Scientist: A lone phenylalanine sits among the leucines, valines and charged side chains of this site, on a PucR C-terminal helix-turn-helix domain-containing protein from Streptomyces.

The target reads: MPHTTPPIPGEGSAPATLERLLAAVPADVRAVFSARTLRPLLPEHDRTGTLLHTLETFLHHDASWSRTAAALHLHVNTVRYRIHRIEHLTGRDLTRLSHRLDLRAALLCRAGAGEGAA

The starting minibinder reads: MSARERRLRRLERILEAGLEYFPNEGLLRGFARIVFAFYEASKDPAAREYLYRAYRRVEEKIRILAQ

Predicted structure:
Amino acid sequence: MPHTTPPIPGEGSAPATLERLLAAVPADVRAVFSARTLRPLLPEHDRTGTLLHTLETFLHHDASWSRTAAALHLHVNTVRYRIHRIEHLTGRDLTRLSHRLDLRAALLCRAGAGEGAA
Amino acid sequence: MSARERRLRRLERILEAGLEYFPNEGLLRGFARIVFAFYEASKDPAAREYLYRAYRRVEEKIRILAQ
């Protein structure tokens, strides 16, 4: 008899609800929020975009250092170093769900701004 | 209905959805941070007043869940 393990409610379902909430916020408010939150990772402060790309990959892989390292073709120690730099520069602790949610929201606001050239 | 009123009603629906959907303390704390950041980013006085009150309501729910 096959057993389907029910998904754990929580972090996995939060991004869809967050996207819906963010879509209802005025574009200028989203842009300010995104820019302030991600400022030290943006090209004017990180020319290569390396930390921003690392953050995006890390959050995509549910804060897994090993999956992030594999996806970026890096040693896990390099990922750890970059995550610690991101934490220092943004003032966030990426072991905390509330801080990860806040950064996810900023990334979603930035991506939506790039798509809506209006 | 005015453009301001439409924005405020949309924000109200966002708040209600967030308060009902985020029963986990960690998610509510993340939502509170986002709502407060939107308050800081808004220039419209009516929206700022509403967002601040919304922030206070989210903080109260967090307090209740933390017992």

How do they meet?

Colleague: Nothing here is synthesized or tested, so every structure and binding effect is a prediction. The binder's first helix lies along target Thr17, Leu21 and Ala24. Its second helix covers that phenylalanine, Phe33, and reaches across to target Leu97 and Asp102.

Scientist: How does the mutant with I14K and R33L compare with the starting design in affinity?

Colleague: It is predicted to fall short. Binder Ile14 originally rests against target Leu21 and Ala24, while binder Arg33 forms a salt bridge with target Asp102. The mutant has no reliable placement. Adding charge at a greasy contact and removing an ion pair could both hurt.

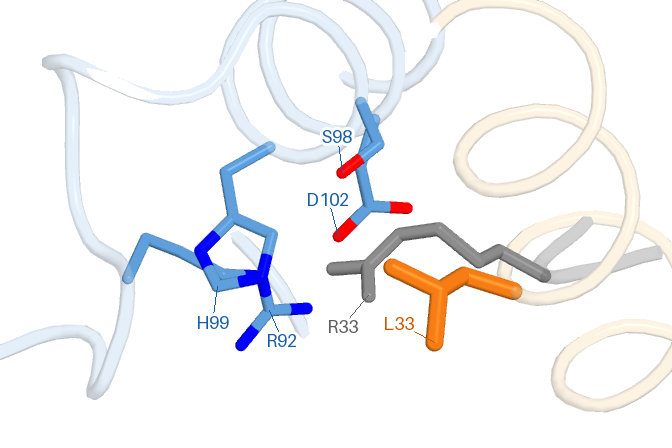
R33L near target Arg92, Ser98, His99 and Asp102, with the old side chain gray, the new one orange and target residues blue. The close-ups each come from a single predicted structure, whose polar contacts are dashed; the description keeps to bonds found in a majority of the models.

Scientist: Y21E with L27E: keep or toss?

Colleague: Keep; predicted binding improves greatly, making this the incumbent. Binder Tyr21 leans on target Thr17, whereas Glu21 hydrogen-bonds to it and touches Ser13. Binder position 27 trades target Ala14 and Leu97 for Leu101. Glutamates may suit this partly polar edge, though neither earns separate credit.

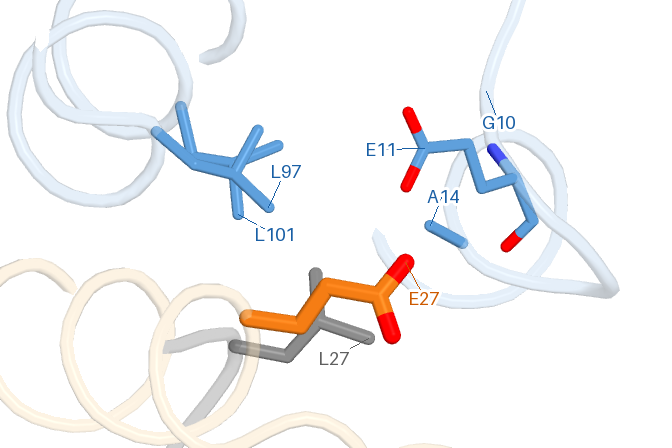
L27E with target Gly10, Glu11, Ala14, Leu97 and Leu101.

Scientist: Do E27D and R33Q make a better or a worse binder?

Colleague: A far worse one, by prediction, with no dependable docking. Aspartate shortens the side chain that reaches target Leu101, and glutamine removes the charge paired with target Asp102. Either could be responsible.

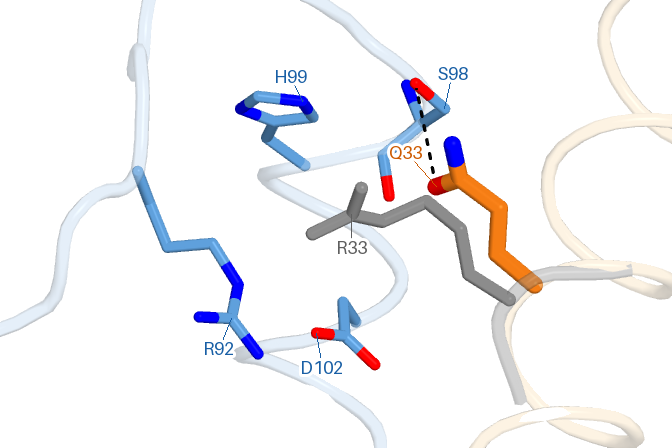
R33Q with target Arg92, Ser98, His99 and Asp102.

Scientist: Your verdict on R33K: tighter, looser or the same?

Colleague: Much looser, as modelled. Binder Arg33 lies against target Ser98 and His99 while pairing with Asp102, but the lysine mutant finds no convincing position. Charge alone seems insufficient; arginine's reach and broad hydrogen-bonding tip probably matter.

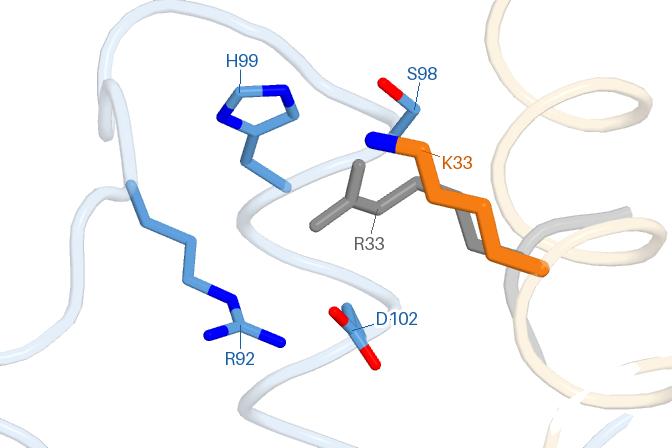
R33K with target Arg92, Ser98, His99 and Asp102.

Scientist: Does G26E improve, impair or maintain binding?

Colleague: It is expected to improve it, and becomes the incumbent. Binder Gly26 only grazes the target. Glutamate forms a salt bridge with target Arg96, nestles against Leu97 and Ser98, and hydrogen-bonds to Ser98's side chain and backbone. It apparently fills a vacancy lined with partners for a carboxylate.

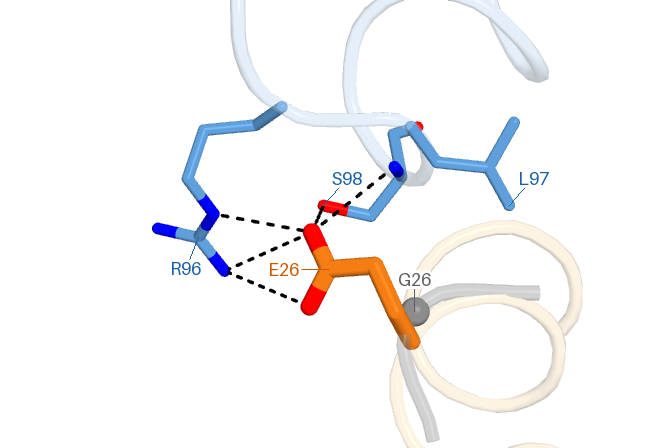
G26E with target Arg96, Leu97 and Ser98.

Scientist: How does E26Y compare with the incumbent?

Colleague: Its computed affinity falls far short, and its placement is uncertain. Tyrosine cannot reproduce the salt bridge to target Arg96, and its ring may crowd Ser98. Simply filling the space does not seem enough.

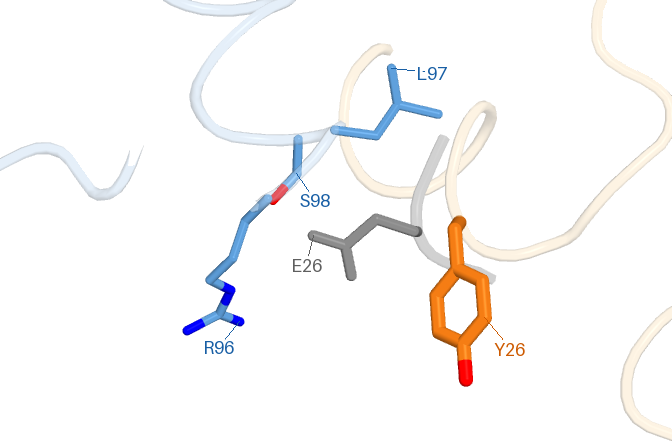
E26Y with target Arg96, Leu97 and Ser98.

Scientist: Keep or toss L65V?

Colleague: Either; predicted binding is about the same, so the incumbent stays. On the binder's third helix, neither leucine nor valine makes lasting contact with the target.

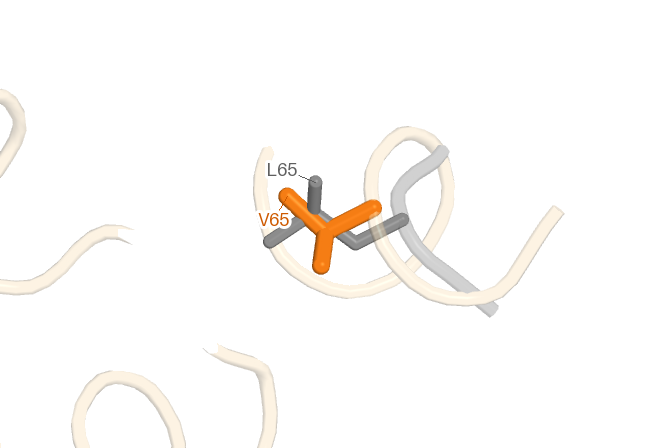
L65V, with no target residue close enough to draw.

Scientist: Is the mutant with L15Y and R29L a better or a worse binder?

Colleague: Worse, in the prediction. Binder Leu15 touches target Leu21, a contact tyrosine fails to hold. Replacing binder Arg29 removes a positive charge near target Arg96, but leucine merely brushes Arg96 and Ser98. The lost hydrophobic contact may outweigh any relief from repulsion.

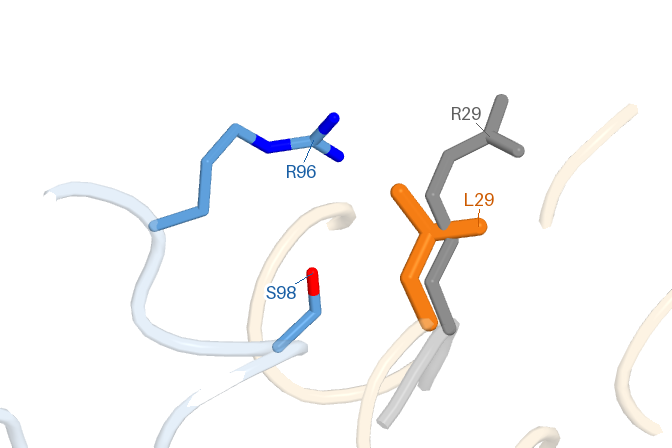
R29L with target Arg96 and Ser98.

Scientist: And R33Q alone: tighter, looser or the same?

Colleague: Far looser, as computed. Glutamine loses the salt bridge to target Asp102 and only skims Ser98 and His99. Binder Arg33 does sit near target Arg92, another positive charge, but its favorable contacts appear to more than compensate.

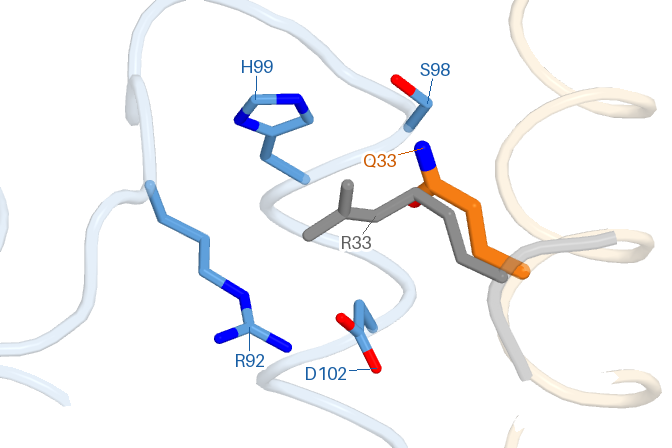
R33Q with target Arg92, Ser98, His99 and Asp102.

Scientist: What is your estimate for E21L with R33A?

Colleague: They are predicted to impair binding severely. Binder Glu21 hydrogen-bonds to target Thr17 and, in the incumbent, pairs with Arg20; leucine offers only nonpolar contact with Thr17 and Leu18. Binder Ala33 loses touch with the target, and the binder shifts. Losing Arg33 could explain much of this, so the cost of E21L is unclear.

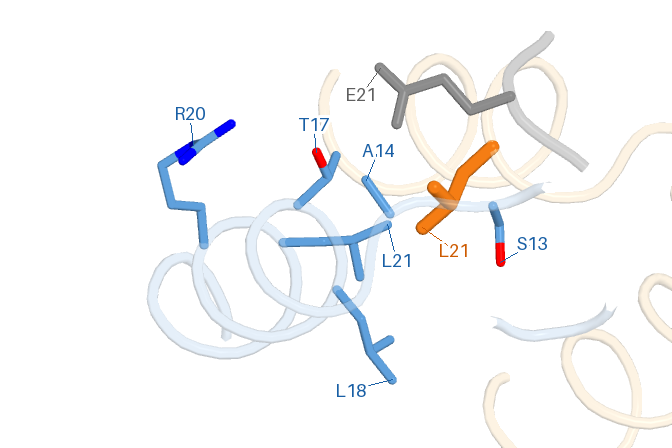
E21L with target Ser13, Ala14, Thr17, Leu18, Arg20 and Leu21.

Scientist: How does F31L with A37G measure up?

Colleague: It outperforms the incumbent in predicted affinity and replaces it. Both mutations shrink second-helix residues, weakening binder position 31's contact with target Leu21 and position 37's with target Phe33. Elsewhere, binder Arg4 gains target Pro26 and a salt bridge to Asp28, and binder Arg7 hydrogen-bonds to target Ala23's backbone, although binder Glu21 loses its salt bridge. Less bulk may let the first helix settle differently, but neither mutation is isolated.

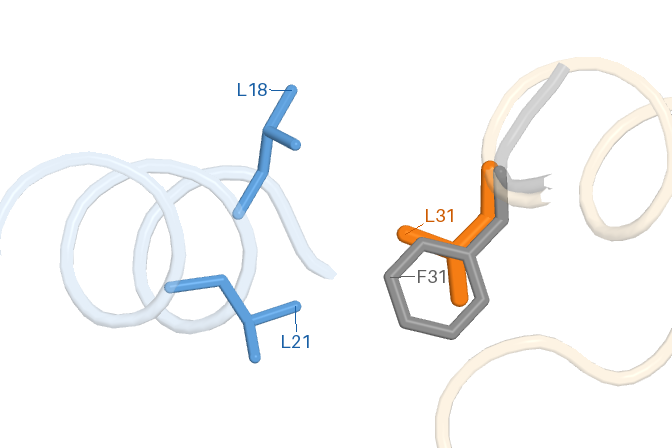
F31L with target Leu18 and Leu21.

Scientist: S2T with L15F: keep or toss?

Colleague: Toss; modelled binding worsens. Binder position 2 stays clear of the target either way. Phe15 touches target Leu21 as leucine does, but the new contacts of binder Arg4 and Arg7 disappear. Perhaps the larger ring nudges their helix.

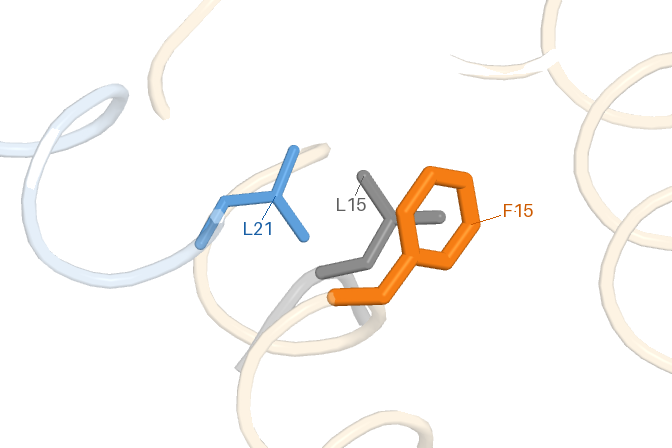
L15F with target Leu21.

Scientist: Do F22L and S42A give a better or a worse binder?

Colleague: A worse one, by prediction. Phe22, in a binder loop, spans target Ala14 and Thr17, while leucine retains only Ala14. Binder position 42 just grazes target Val29 before and after. The lost ring is the likelier cause, though the two are not separated.

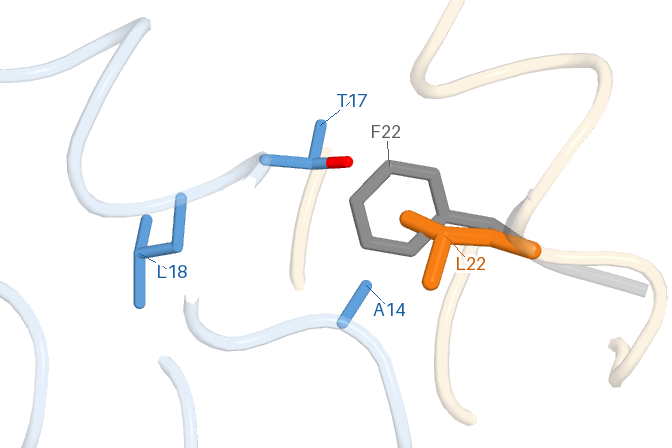
F22L with target Ala14, Thr17 and Leu18.

Scientist: Your verdict on I14G?

Colleague: Looser, as modelled. Binder Ile14 rests on target Arg20 and Leu21; glycine leaves only a backbone hydrogen bond to Arg20. The binder shifts, making some new contacts but losing those of its Arg4 and Arg7. Isoleucine probably braces the first helix, which glycine may also destabilize.

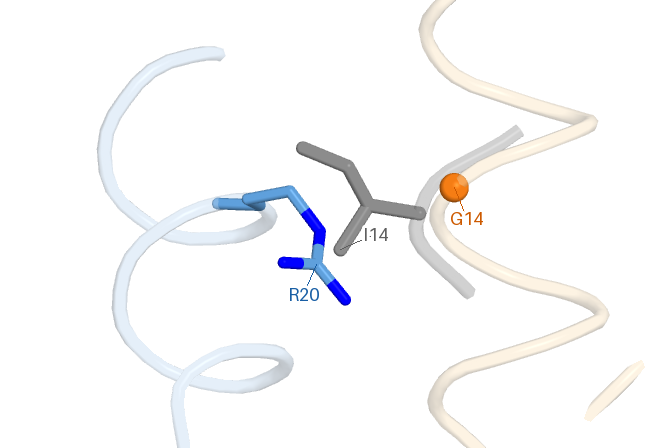
I14G with target Arg20, the old binder laid onto the new pose.

Scientist: Does L15F by itself improve, impair or maintain binding?

Colleague: It is expected to impair it. The ring still meets target Leu21, but binder Arg4 loses target Pro26 and Asp28, and binder Leu8 also leaves Pro26. This suggests that extra bulk here disturbs contacts farther along the helix.

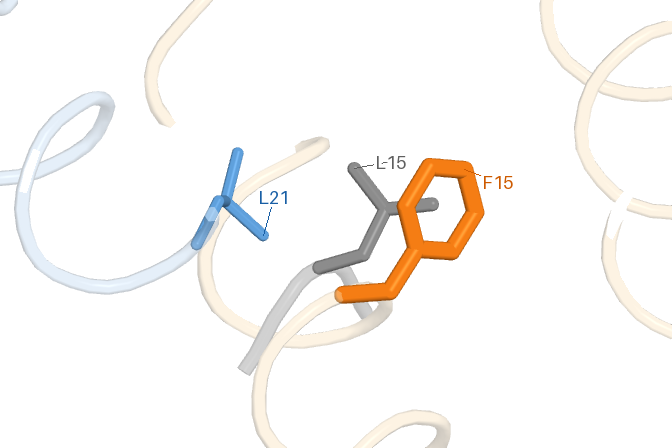
L15F with target Leu21.

Scientist: How does L15F with E60A compare with the incumbent?

Colleague: It falls short in computed affinity. Binder position 60, on the third helix, has no persistent target contact with either side chain. Phe15 now scarcely reaches target Leu21, and binder Arg4 and Arg7 lose their partners, consistent with a poorly fitting ring.

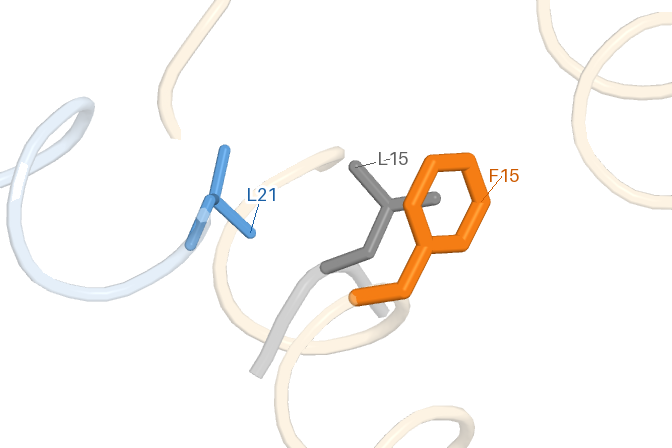
L15F with target Leu21.

Scientist: Which design comes out best overall?

Colleague: The one carrying Y21E, L27E, G26E, F31L and A37G. It is predicted to bind far better than the start, with a confidently modelled interface.

Its sequence is: MSARERRLRRLERILEAGLEEFPNEEELRGLARIVFGFYEASKDPAAREYLYRAYRRVEEKIRILAQ

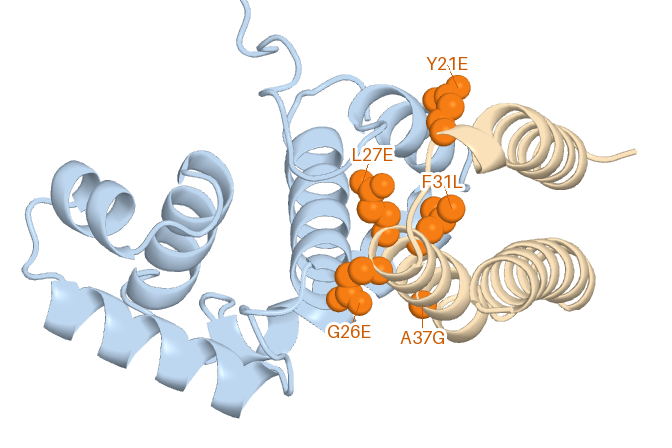
The whole final complex, with the target pale blue, the binder pale orange and side chains that differ from the start as orange spheres.

Scientist: So what does this target want from a binder?

Colleague: The predictions favor a hydrophobic center bordered by specific polar contacts. The clearest preferences are binder Arg33 facing target Asp102, and binder Glu26 facing target Arg96 and Ser98. Glutamates at binder positions 21 and 27, favored as a pair, end up hydrogen-bonding to target Thr17 and Ser13 respectively.

In the center, binder Ile14 and Leu15 cover target Leu21, with binder Phe22 nearby on target Ala14 and Thr17. Binder Ile34, Phe38 and Ala41 cover the patch around target Leu101, Val29 and Phe33, though no mutant probes them. Smaller residues at binder positions 31 and 37 are favored together, possibly helping binder Arg4 reach target Asp28.

The predictions argue against replacing binder Arg33, even with lysine, against aromatic rings at binder positions 15 and 26, and against stripping the side chain from position 14.